A binder to the cupin domain of an (S)-ureidoglycine aminohydrolase protein from Clonostachys faces a chemically mixed surface. Exposed strands offer backbone hydrogen bonds, while nonpolar side chains lie among acidic and basic ones, so the binder must cover the greasy patches without stranding polar groups. All structures and binding effects described here are computed, not measured.

Target sequence: MPIEYKQGGFANQSAELPQVAPNVRAFMKDSLSSRSKVPLTAGYFRLEKDKKQSIVYEFDEVKCFIEGECTISDEVGTKVTVHAGDIVLFNNGTTATFQCESDSSALAFYCVQRSRM

Starting binder, a 90-residue minibinder: MKRFHIIAILQLPEGASEEEIYAAIKEFSKEVYARGMFRILSDEGPNKFMAAIKAKLPSREEVDRYLDELEEAARRNGIDIEFLSVEERD

This is the structural model for those sequences.
Amino acid sequence: MPIEYKQGGFANQSAELPQVAPNVRAFMKDSLSSRSKVPLTAGYFRLEKDKKQSIVYEFDEVKCFIEGECTISDEVGTKVTVHAGDIVLFNNGTTATFQCESDSSALAFYCVQRSRM
Amino acid sequence: MKRFHIIAILQLPEGASEEEIYAAIKEFSKEVYARGMFRILSDEGPNKFMAAIKAKLPSREEVDRYLDELEEAARRNGIDIEFLSVEERD
Repeated sequence: MPIEYKQGGFANQSAELPQVAPNVRAFMKDSLSSRSKVPLTAGYFRLEKDKKQSIVYEFDEVKCFIEGECTISDEVGTKVTVHAGDIVLFNNGTTATFQCESDSSALAFYCVQRSRM
Repeated sequence: MKRFHIIAILQLPEGASEEEIYAAIKEFSKEVYARGMFRILSDEGPNKFMAAIKAKLPSREEVDRYLDELEEAARRNGIDIEFLSVEERD
């Protein structure tokens, strides 16, 4: 199909996003993926208060934060606190560390250059 | 294909610098990304990490083979890996 549509959104995210691992307060689900050789995959990511978590990127990803805040740092010492409306690009090769320290959570839409998992 | 979630502990040498740790983990992650996805879940100490590995594999027999490959890849990069759990999803 030329357009693929996924009804539902971030409004009900905590009920629909699976936990990334037992006892880890991070949640995500790939929702849509294009069919090209190097596909775009879109989804939602929710991070609640927990220990630091890191992603070693072997692909490019953009996150747009929808709700809450979290701190993001990289391996060269860059550190930012992101809020709703902020956009972050994770270049291929980045090790990014995420931490939500408040009782609030952070919710983001992401688009990433990889196959759906 | 079936989806498997693997939880592991990665242990690096006690004297490794932060830069050496990042480099070792980055090199190891390339082996994971050949067939899956890799995420550091928590910092268990200065040189010890809990990680999640997601993989699509045809069977549980192939998982055991994959874990052997990951253990060897970790060793090549100075990482001692201990697998805590393997869970089929879906």

The starting binder meets the target mainly through its first helix, including Tyr22, Lys26 and Tyr33, and its second strand, from Met37 to Leu41. Each design applies swaps to the running best, initially this sequence.

## Design 1: Y33I/G36I

Judged against the running best, Y33I/G36I confers diminished predicted binding. Binder Tyr33 had hydrogen-bonded to the backbone of target Val56 and lain against Val56, Glu58 and Phe59, while loop residue Gly36 only grazed target Met117. The variant has no reliable pose. Isoleucine lacks tyrosine's ring and hydroxyl, and may also strain a loop suited to glycine, so either swap could be responsible.

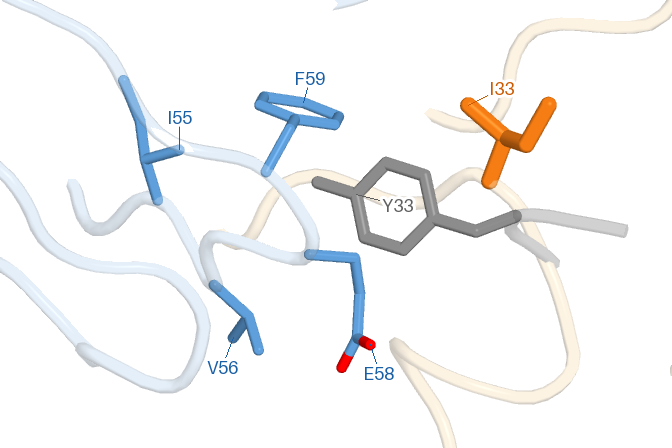
Y33I, laid onto the earlier pose near target Ile55, Val56, Glu58 and Phe59, with the old side chain gray, the new orange and target residues blue. Each close-up shows one of several predicted models, with close polar atoms joined by dashes; the discussion ignores those that don't recur across predictions.

## Design 2: K30R/M37E

K30R/M37E yields a binder predicted to grip the target far less firmly. Binder Lys30 had rested on target Glu58, and Met37 on target Phe59, Arg114 and Met117; now no placement is trustworthy. Putting a carboxylate against those largely nonpolar surfaces is plausibly costly, though the two swaps are not separated.

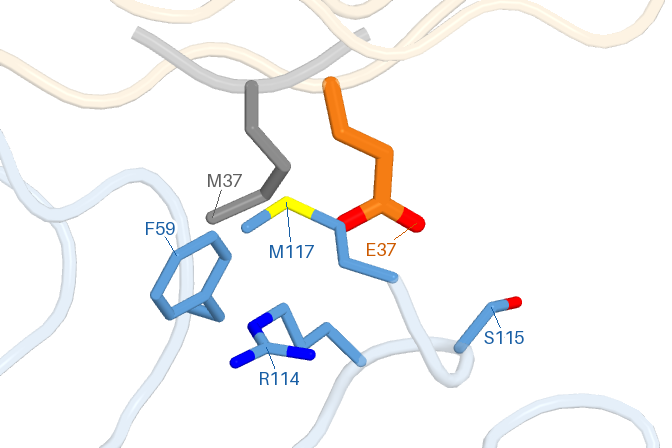
M37E beside target Phe59, Arg114, Ser115 and Met117.

## Design 3: S29P

With S29P, predicted affinity falls sharply. Binder Ser29 sits within the first helix, against target Val56, and the variant finds no dependable pose. Proline lacks the amide hydrogen that a helix needs, so it probably distorts this part of the binding face.

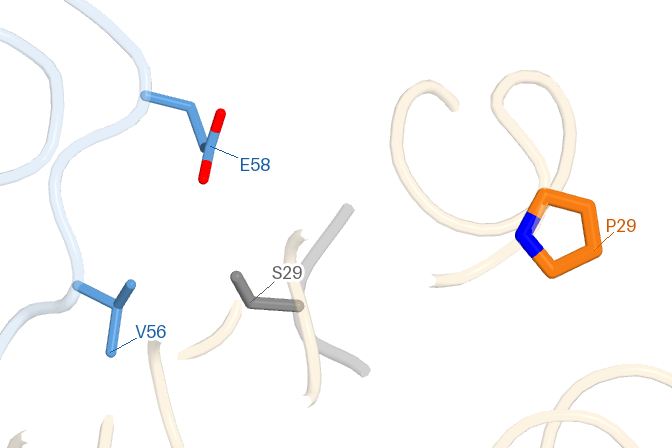
S29P, laid onto the earlier pose, near target Val56 and Glu58.

## Design 4: K30N/R39K

All told, the K30N/R39K variant is predicted to bind much more weakly. Binder Lys30 had touched target Glu58, and Arg39 had lain across target Val20 and Ile55. Asparagine removes a positive charge near an acid, while lysine keeps the charge of arginine but loses its flat tip. Without a credible pose, the cause remains open.

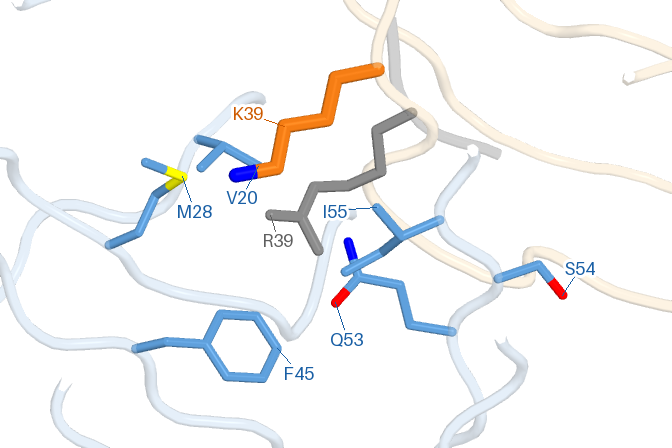
R39K among target Val20, Met28, Gln53, Ser54 and Ile55.

## Design 5: I25S/R39Q

In the presence of I25S/R39Q, predicted binding appears essentially unaffected. Binder Ile25 had only brushed target Val56, and serine makes no lasting contact. Gln39 keeps target Ile55 but loses Val20, while binder Lys54 gains target Met117. A positive charge at position 39 thus seems dispensable here. The starting sequence remains the running best.

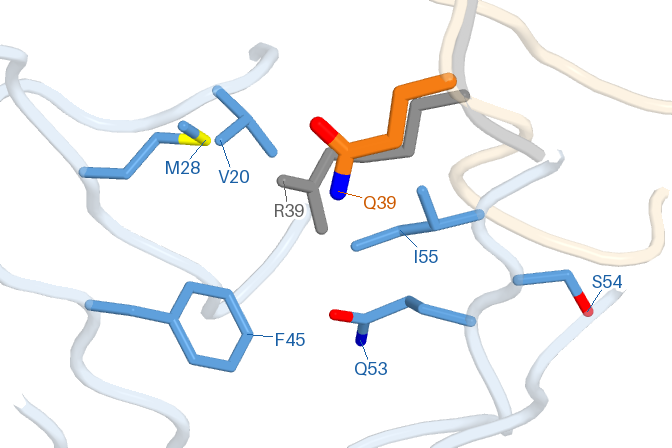
R39Q among target Val20, Met28, Gln53, Ser54 and Ile55.

## Design 6: H5R/I40N

H5R/I40N leaves the binder a much stronger one by prediction. Binder Ile40 had paired its backbone with target Ser54; Asn40 instead lies against target Val20 and hydrogen-bonds to Gln53. In the first strand, His5 had grazed target Val20, whereas Arg5 skims the loop from Gln19 to Pro22.

Binder Ile7 now meets target Pro22, Leu41 leaves target Ala21 and Val24, and Arg39 trades target Ile55 for Met28, nearing the like charge of Arg114. This suggests that the second strand has reseated, perhaps helped by the asparagine amide, although neither swap can take sole credit. Both are carried forward.

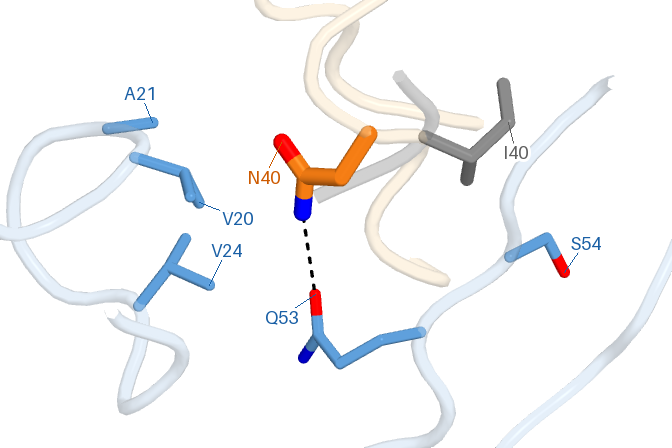
I40N, with the old binder laid onto the new pose, near target Val20, Ala21, Val24, Gln53 and Ser54.

## Design 7: R3V

Judged against the running best, R3V confers no real change in predicted binding. Binder Arg3, in the first strand, only brushes target Met117, and valine makes no steady contact. Little seems to be at stake at this fringe, and the swap is not kept.

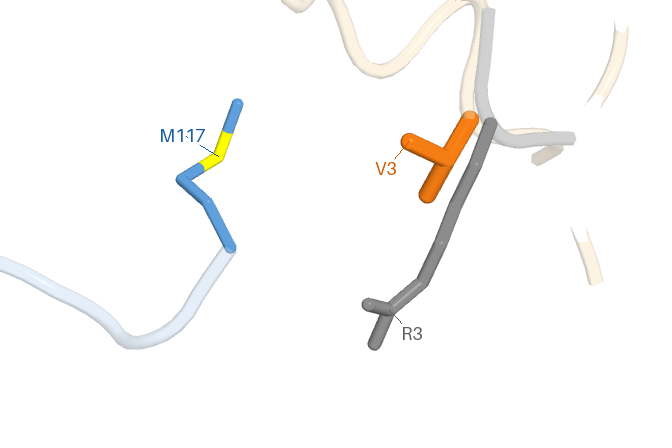
R3V near target Met117.

## Design 8: K54F

K54F yields a binder predicted to grip the target more firmly. In the binder's third strand, lysine and phenylalanine both lie against target Met117, but an uncharged aromatic ring probably suits methionine's greasy, polarizable side chain better. Binder Arg5 and Arg89 also gain hydrogen bonds to the backbone of target Val20 and Met117, respectively. Binder Ser42 meets target Val24, while Ser29 leaves target Val56. This design becomes the running best.

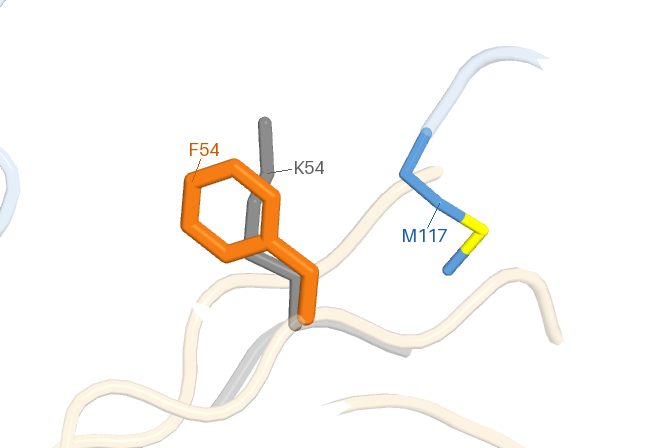
K54F beside target Met117.

## Design 9: K30R

K30R alone lowers predicted affinity. Binder Lys30 has no steady target contact by now, and arginine merely grazes target Glu58. Despite new contacts at target Val56 and Ser115, binder Ser29 loses its hydrogen bond to target Glu58, Tyr33 loses its bond to the Val56 backbone, and Arg39 leaves Val20. The bulkier side chain may unsettle its neighbors without earning a salt bridge.

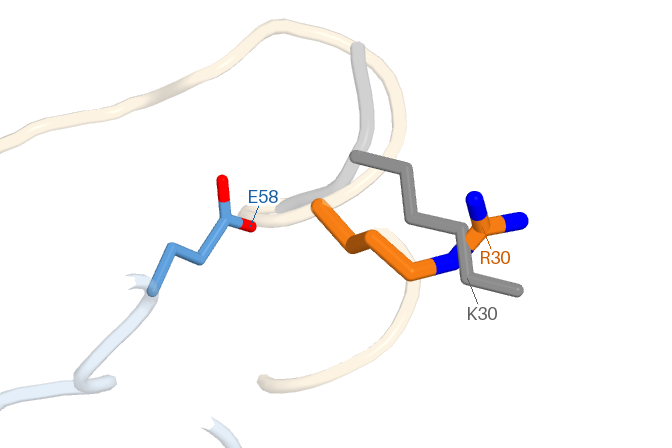
K30R near target Glu58.

## Design 10: F38L/R39M

All told, the F38L/R39M variant is predicted to bind about as well. Binder Phe38 had rested on target Val56, whereas leucine meets Phe59, Arg114 and Met117. Met39 only grazes target Ile55, giving up arginine's packing on Val20 and Met28 and its salt bridge to Asp30, but also its likely repulsion from Arg114. The hydrogen bonds of binder Ser29 and Tyr33 go too. Gains and losses apparently cancel, and neither swap is kept.

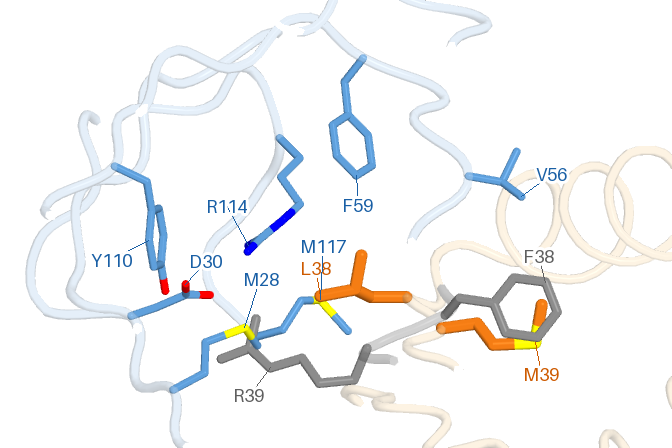
F38L/R39M among target Met28, Asp30, Val56, Phe59, Arg114 and Met117.

## Design 11: N40E

In the presence of N40E, predicted binding appears greatly diminished. Binder Asn40 had packed against target Val20 and hydrogen-bonded to Gln53; glutamate only skims Gln53, Ser54 and Ile55. Further along the strand, binder Ser42 loses target Val24 and Gln53, and Asp43 loses its packing on Lys52. A longer, charged side chain seems unable to settle where the compact, neutral amide fits.

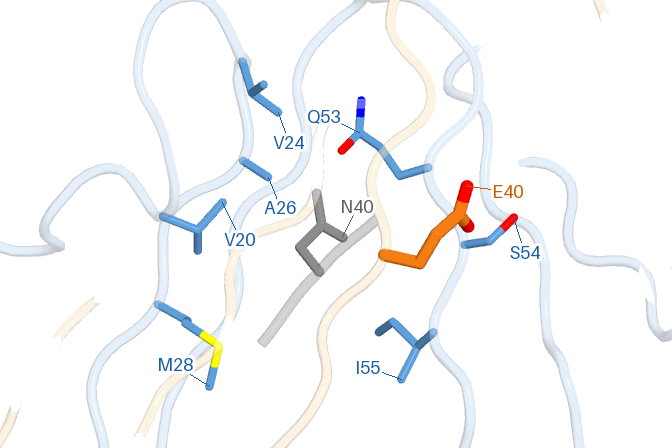
N40E among target Val20, Val24, Gln53, Ser54 and Ile55.

## Design 12: R3Y/S29P

R3Y/S29P leaves a far weaker binder in the prediction. Binder Arg3 had just reached target Arg116, while Tyr3 hydrogen-bonds to Ser115 and covers Ser115 through Met117. Pro29, however, forfeits serine's bond to target Glu58. The pose shifts, and binder Tyr33 loses the target Val56 backbone. Given design 3, proline is the likelier cause.

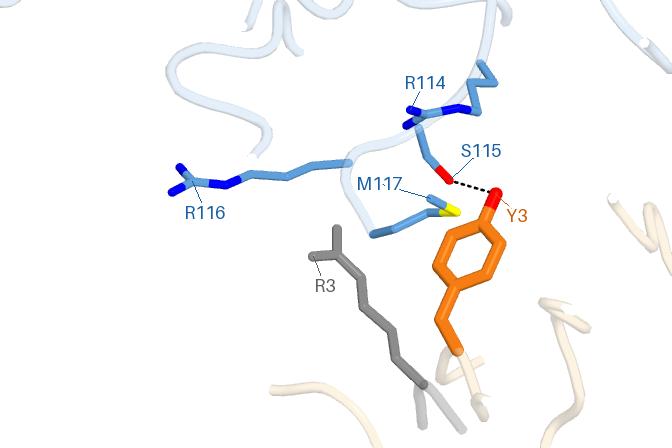
R3Y, with the old binder laid onto the new pose, near target Arg114, Ser115, Arg116 and Met117.

## Design 13: R5K/S42D

Judged against the running best, R5K/S42D confers greatly diminished predicted binding. Binder Arg5 had hydrogen-bonded to the backbone of target Gln19 and Val20; in a shifted pose, lysine lies on Met117 instead. Binder Ser42 had touched target Val24 and bonded to Gln53, whereas aspartate only brushes Lys52 through Ser54. Binder Tyr33 also loses its hold. Lysine may bridge backbone carbonyls less well, or aspartate may fit poorly beside valine, or both.

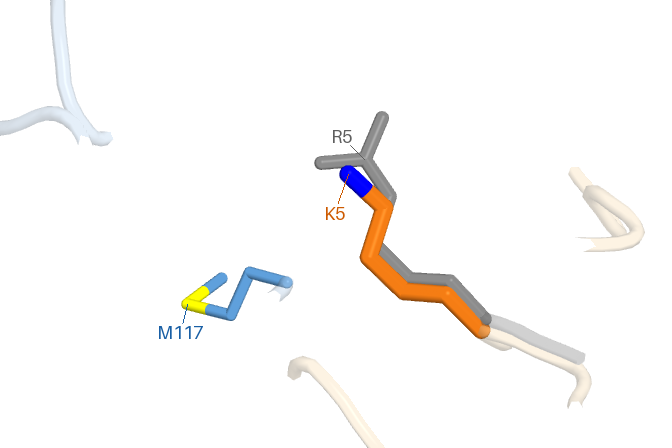
R5K, with the old binder laid onto the new pose, near target Met117.

## Design 14: R3H/M37V

R3H/M37V yields a binder expected to grip less firmly. Binder position 3 moves from grazing target Arg116 to resting on Met117, and Val37 keeps methionine's partners, target Arg114 and Met117. Yet binder Phe54 loses target Met117, Arg39 loses Val20 and Asp43 its packing on Lys52. Either swap may have rearranged the packing around the target's methionine.

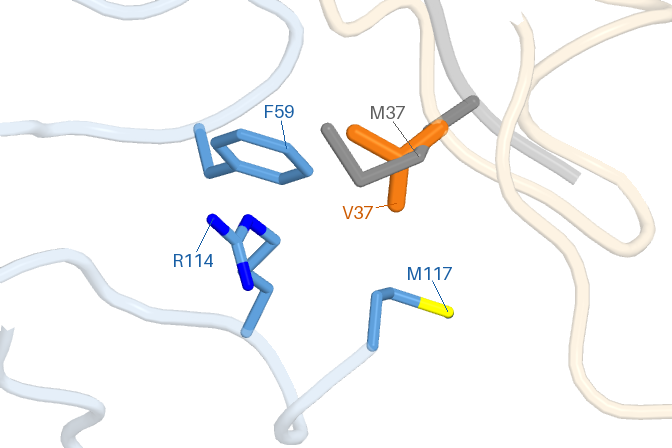
M37V beside target Phe59, Arg114 and Met117.

## Design 15: S29P

Applied alone to the present running best, S29P makes predicted affinity fall steeply. The hydrogen bond from binder Ser29 to target Glu58 disappears and the pose shifts. Binder Tyr22 trades target Glu75 for Ser54, and Tyr33 loses the Val56 backbone and Glu58. As in designs 3 and 12, a distorted helix would explain damage reaching so far beyond one side chain.

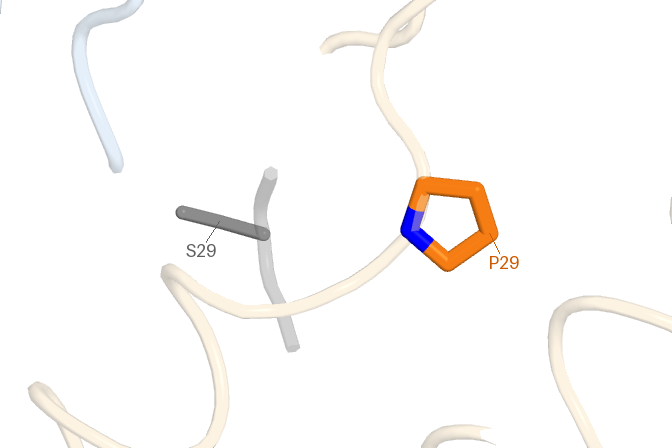
S29P, with the old binder laid onto the new pose and no target residue close enough to draw.

## Design 16: D68G

All told, the D68G variant is predicted to bind no differently. Binder position 68 lies in the second helix, and neither residue makes steady contact with the target. Glycine generally destabilizes helices, but no cost is evident here. The swap is not kept.

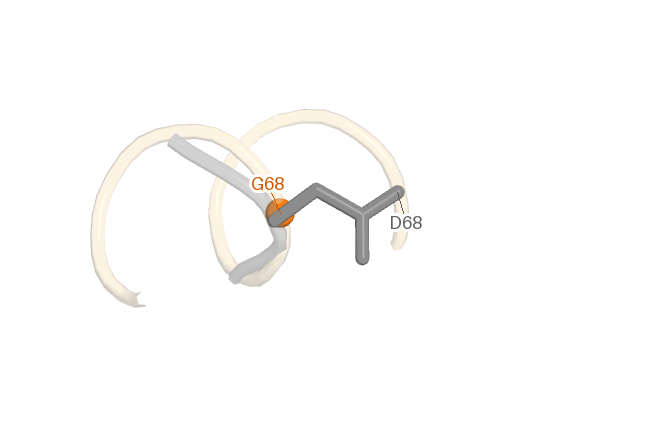
D68G, with no target residue close enough to draw.

## Design 17: Y33F/R39E

In the presence of Y33F/R39E, computed binding appears much diminished. Binder Phe33 still covers target Glu58 and Phe59 but has no hydroxyl for the Val56 backbone. Glu39 loses target Val20, Met28 and the Asp30 salt bridge, only skimming Ser54 through Val56. Design 10 tolerated similar losses with neutral methionine, so repulsion from target Asp30 may matter, though the swaps are not tested apart.

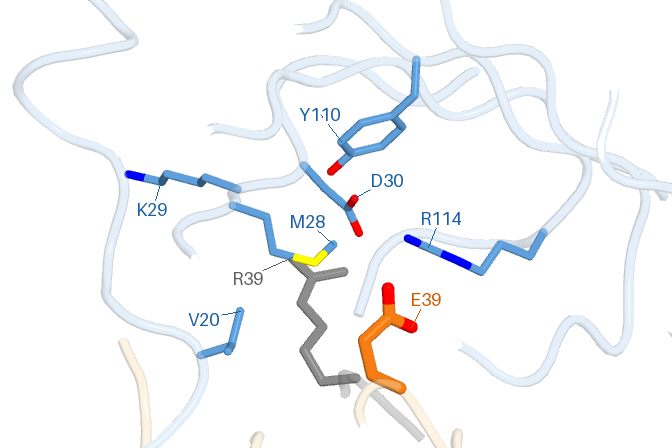
R39E among target Val20, Met28, Lys29, Asp30, Tyr110 and Arg114.

## Design 18: K26N

K26N leaves the binder predicted to be weaker. From the first helix, Lys26 had reached target Gly93, packing against it and hydrogen-bonding to its backbone. Asparagine only brushes target Val56, Glu58 and Thr95. It can donate hydrogen bonds too, but is probably too short to make this one.

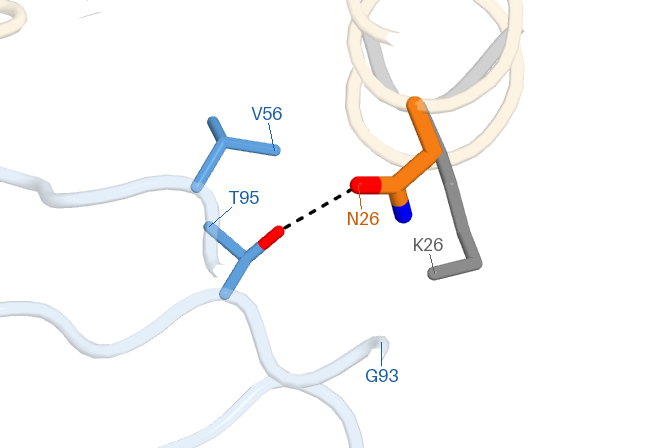
K26N near target Val56, Gly93 and Thr95.

## Design 19: E44D

Judged against the running best, E44D confers much weaker predicted binding. Binder Glu44, in the second strand, had lain along target Lys51 and formed a salt bridge with it; aspartate hardly reaches it. Binder Arg39 also loses target Val20 and Asp30, and Leu41 its packing on Ser54. New polar contacts with target Glu75 and Ser115 do not compensate. Removing one methylene preserves the charge but seems to loosen the whole strand.

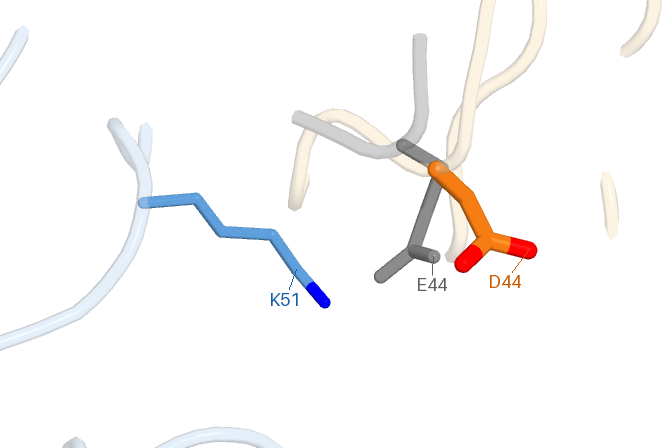
E44D beside target Lys51.

## What the target asks of a binder

The best design overall is design 8, carrying H5R/I40N/K54F. It is predicted to bind far better than the start, with a confidently modelled interface.

Final sequence: MKRFRIIAILQLPEGASEEEIYAAIKEFSKEVYARGMFRNLSDEGPNKFMAAIFAKLPSREEVDRYLDELEEAARRNGIDIEFLSVEERD

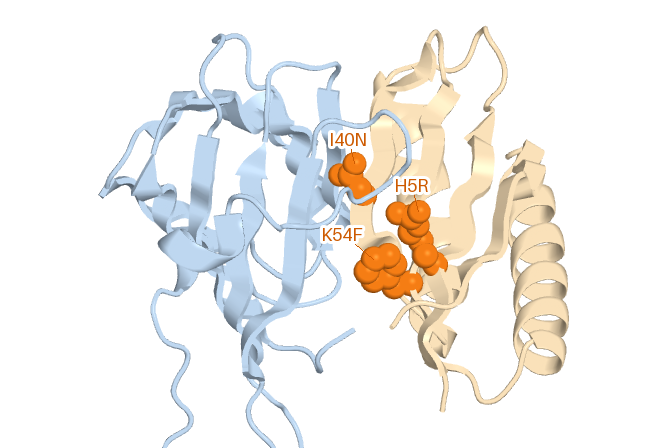
The final complex, with the target pale blue, the binder pale orange and side chains that differ from the start as orange spheres.

The predictions favor a second strand that pairs with the target's own, binder Leu41 and Asp43 bonding backbone to backbone with target Ser54 and Lys52. Along it, they favor small, neutral hydrogen-bonding residues such as Asn40 and Ser42 facing target Gln53, and an acid at position 44 long enough to reach target Lys51. Binder Arg5 adds bonds to the backbone of target Gln19 and Val20, though its contribution is never isolated.

Around target Met117, the predictions favor nonpolar cover from binder Phe54 and Met37. They also favor an unbroken first helix, with a long donor at position 26 for target Gly93, Ser29 bonded to target Glu58, and Tyr33 spanning the target's Val56 backbone and Phe59.

Binder positions 3 and 68 each accept a smaller residue, and position 39 accepts glutamine or methionine in paired swaps. The predictions argue against proline at 29, arginine at 30, glutamate at 40, and shorter side chains at 26 or 44. Acids at 37, 39 and 42 are also suspect, although each appears only alongside another swap.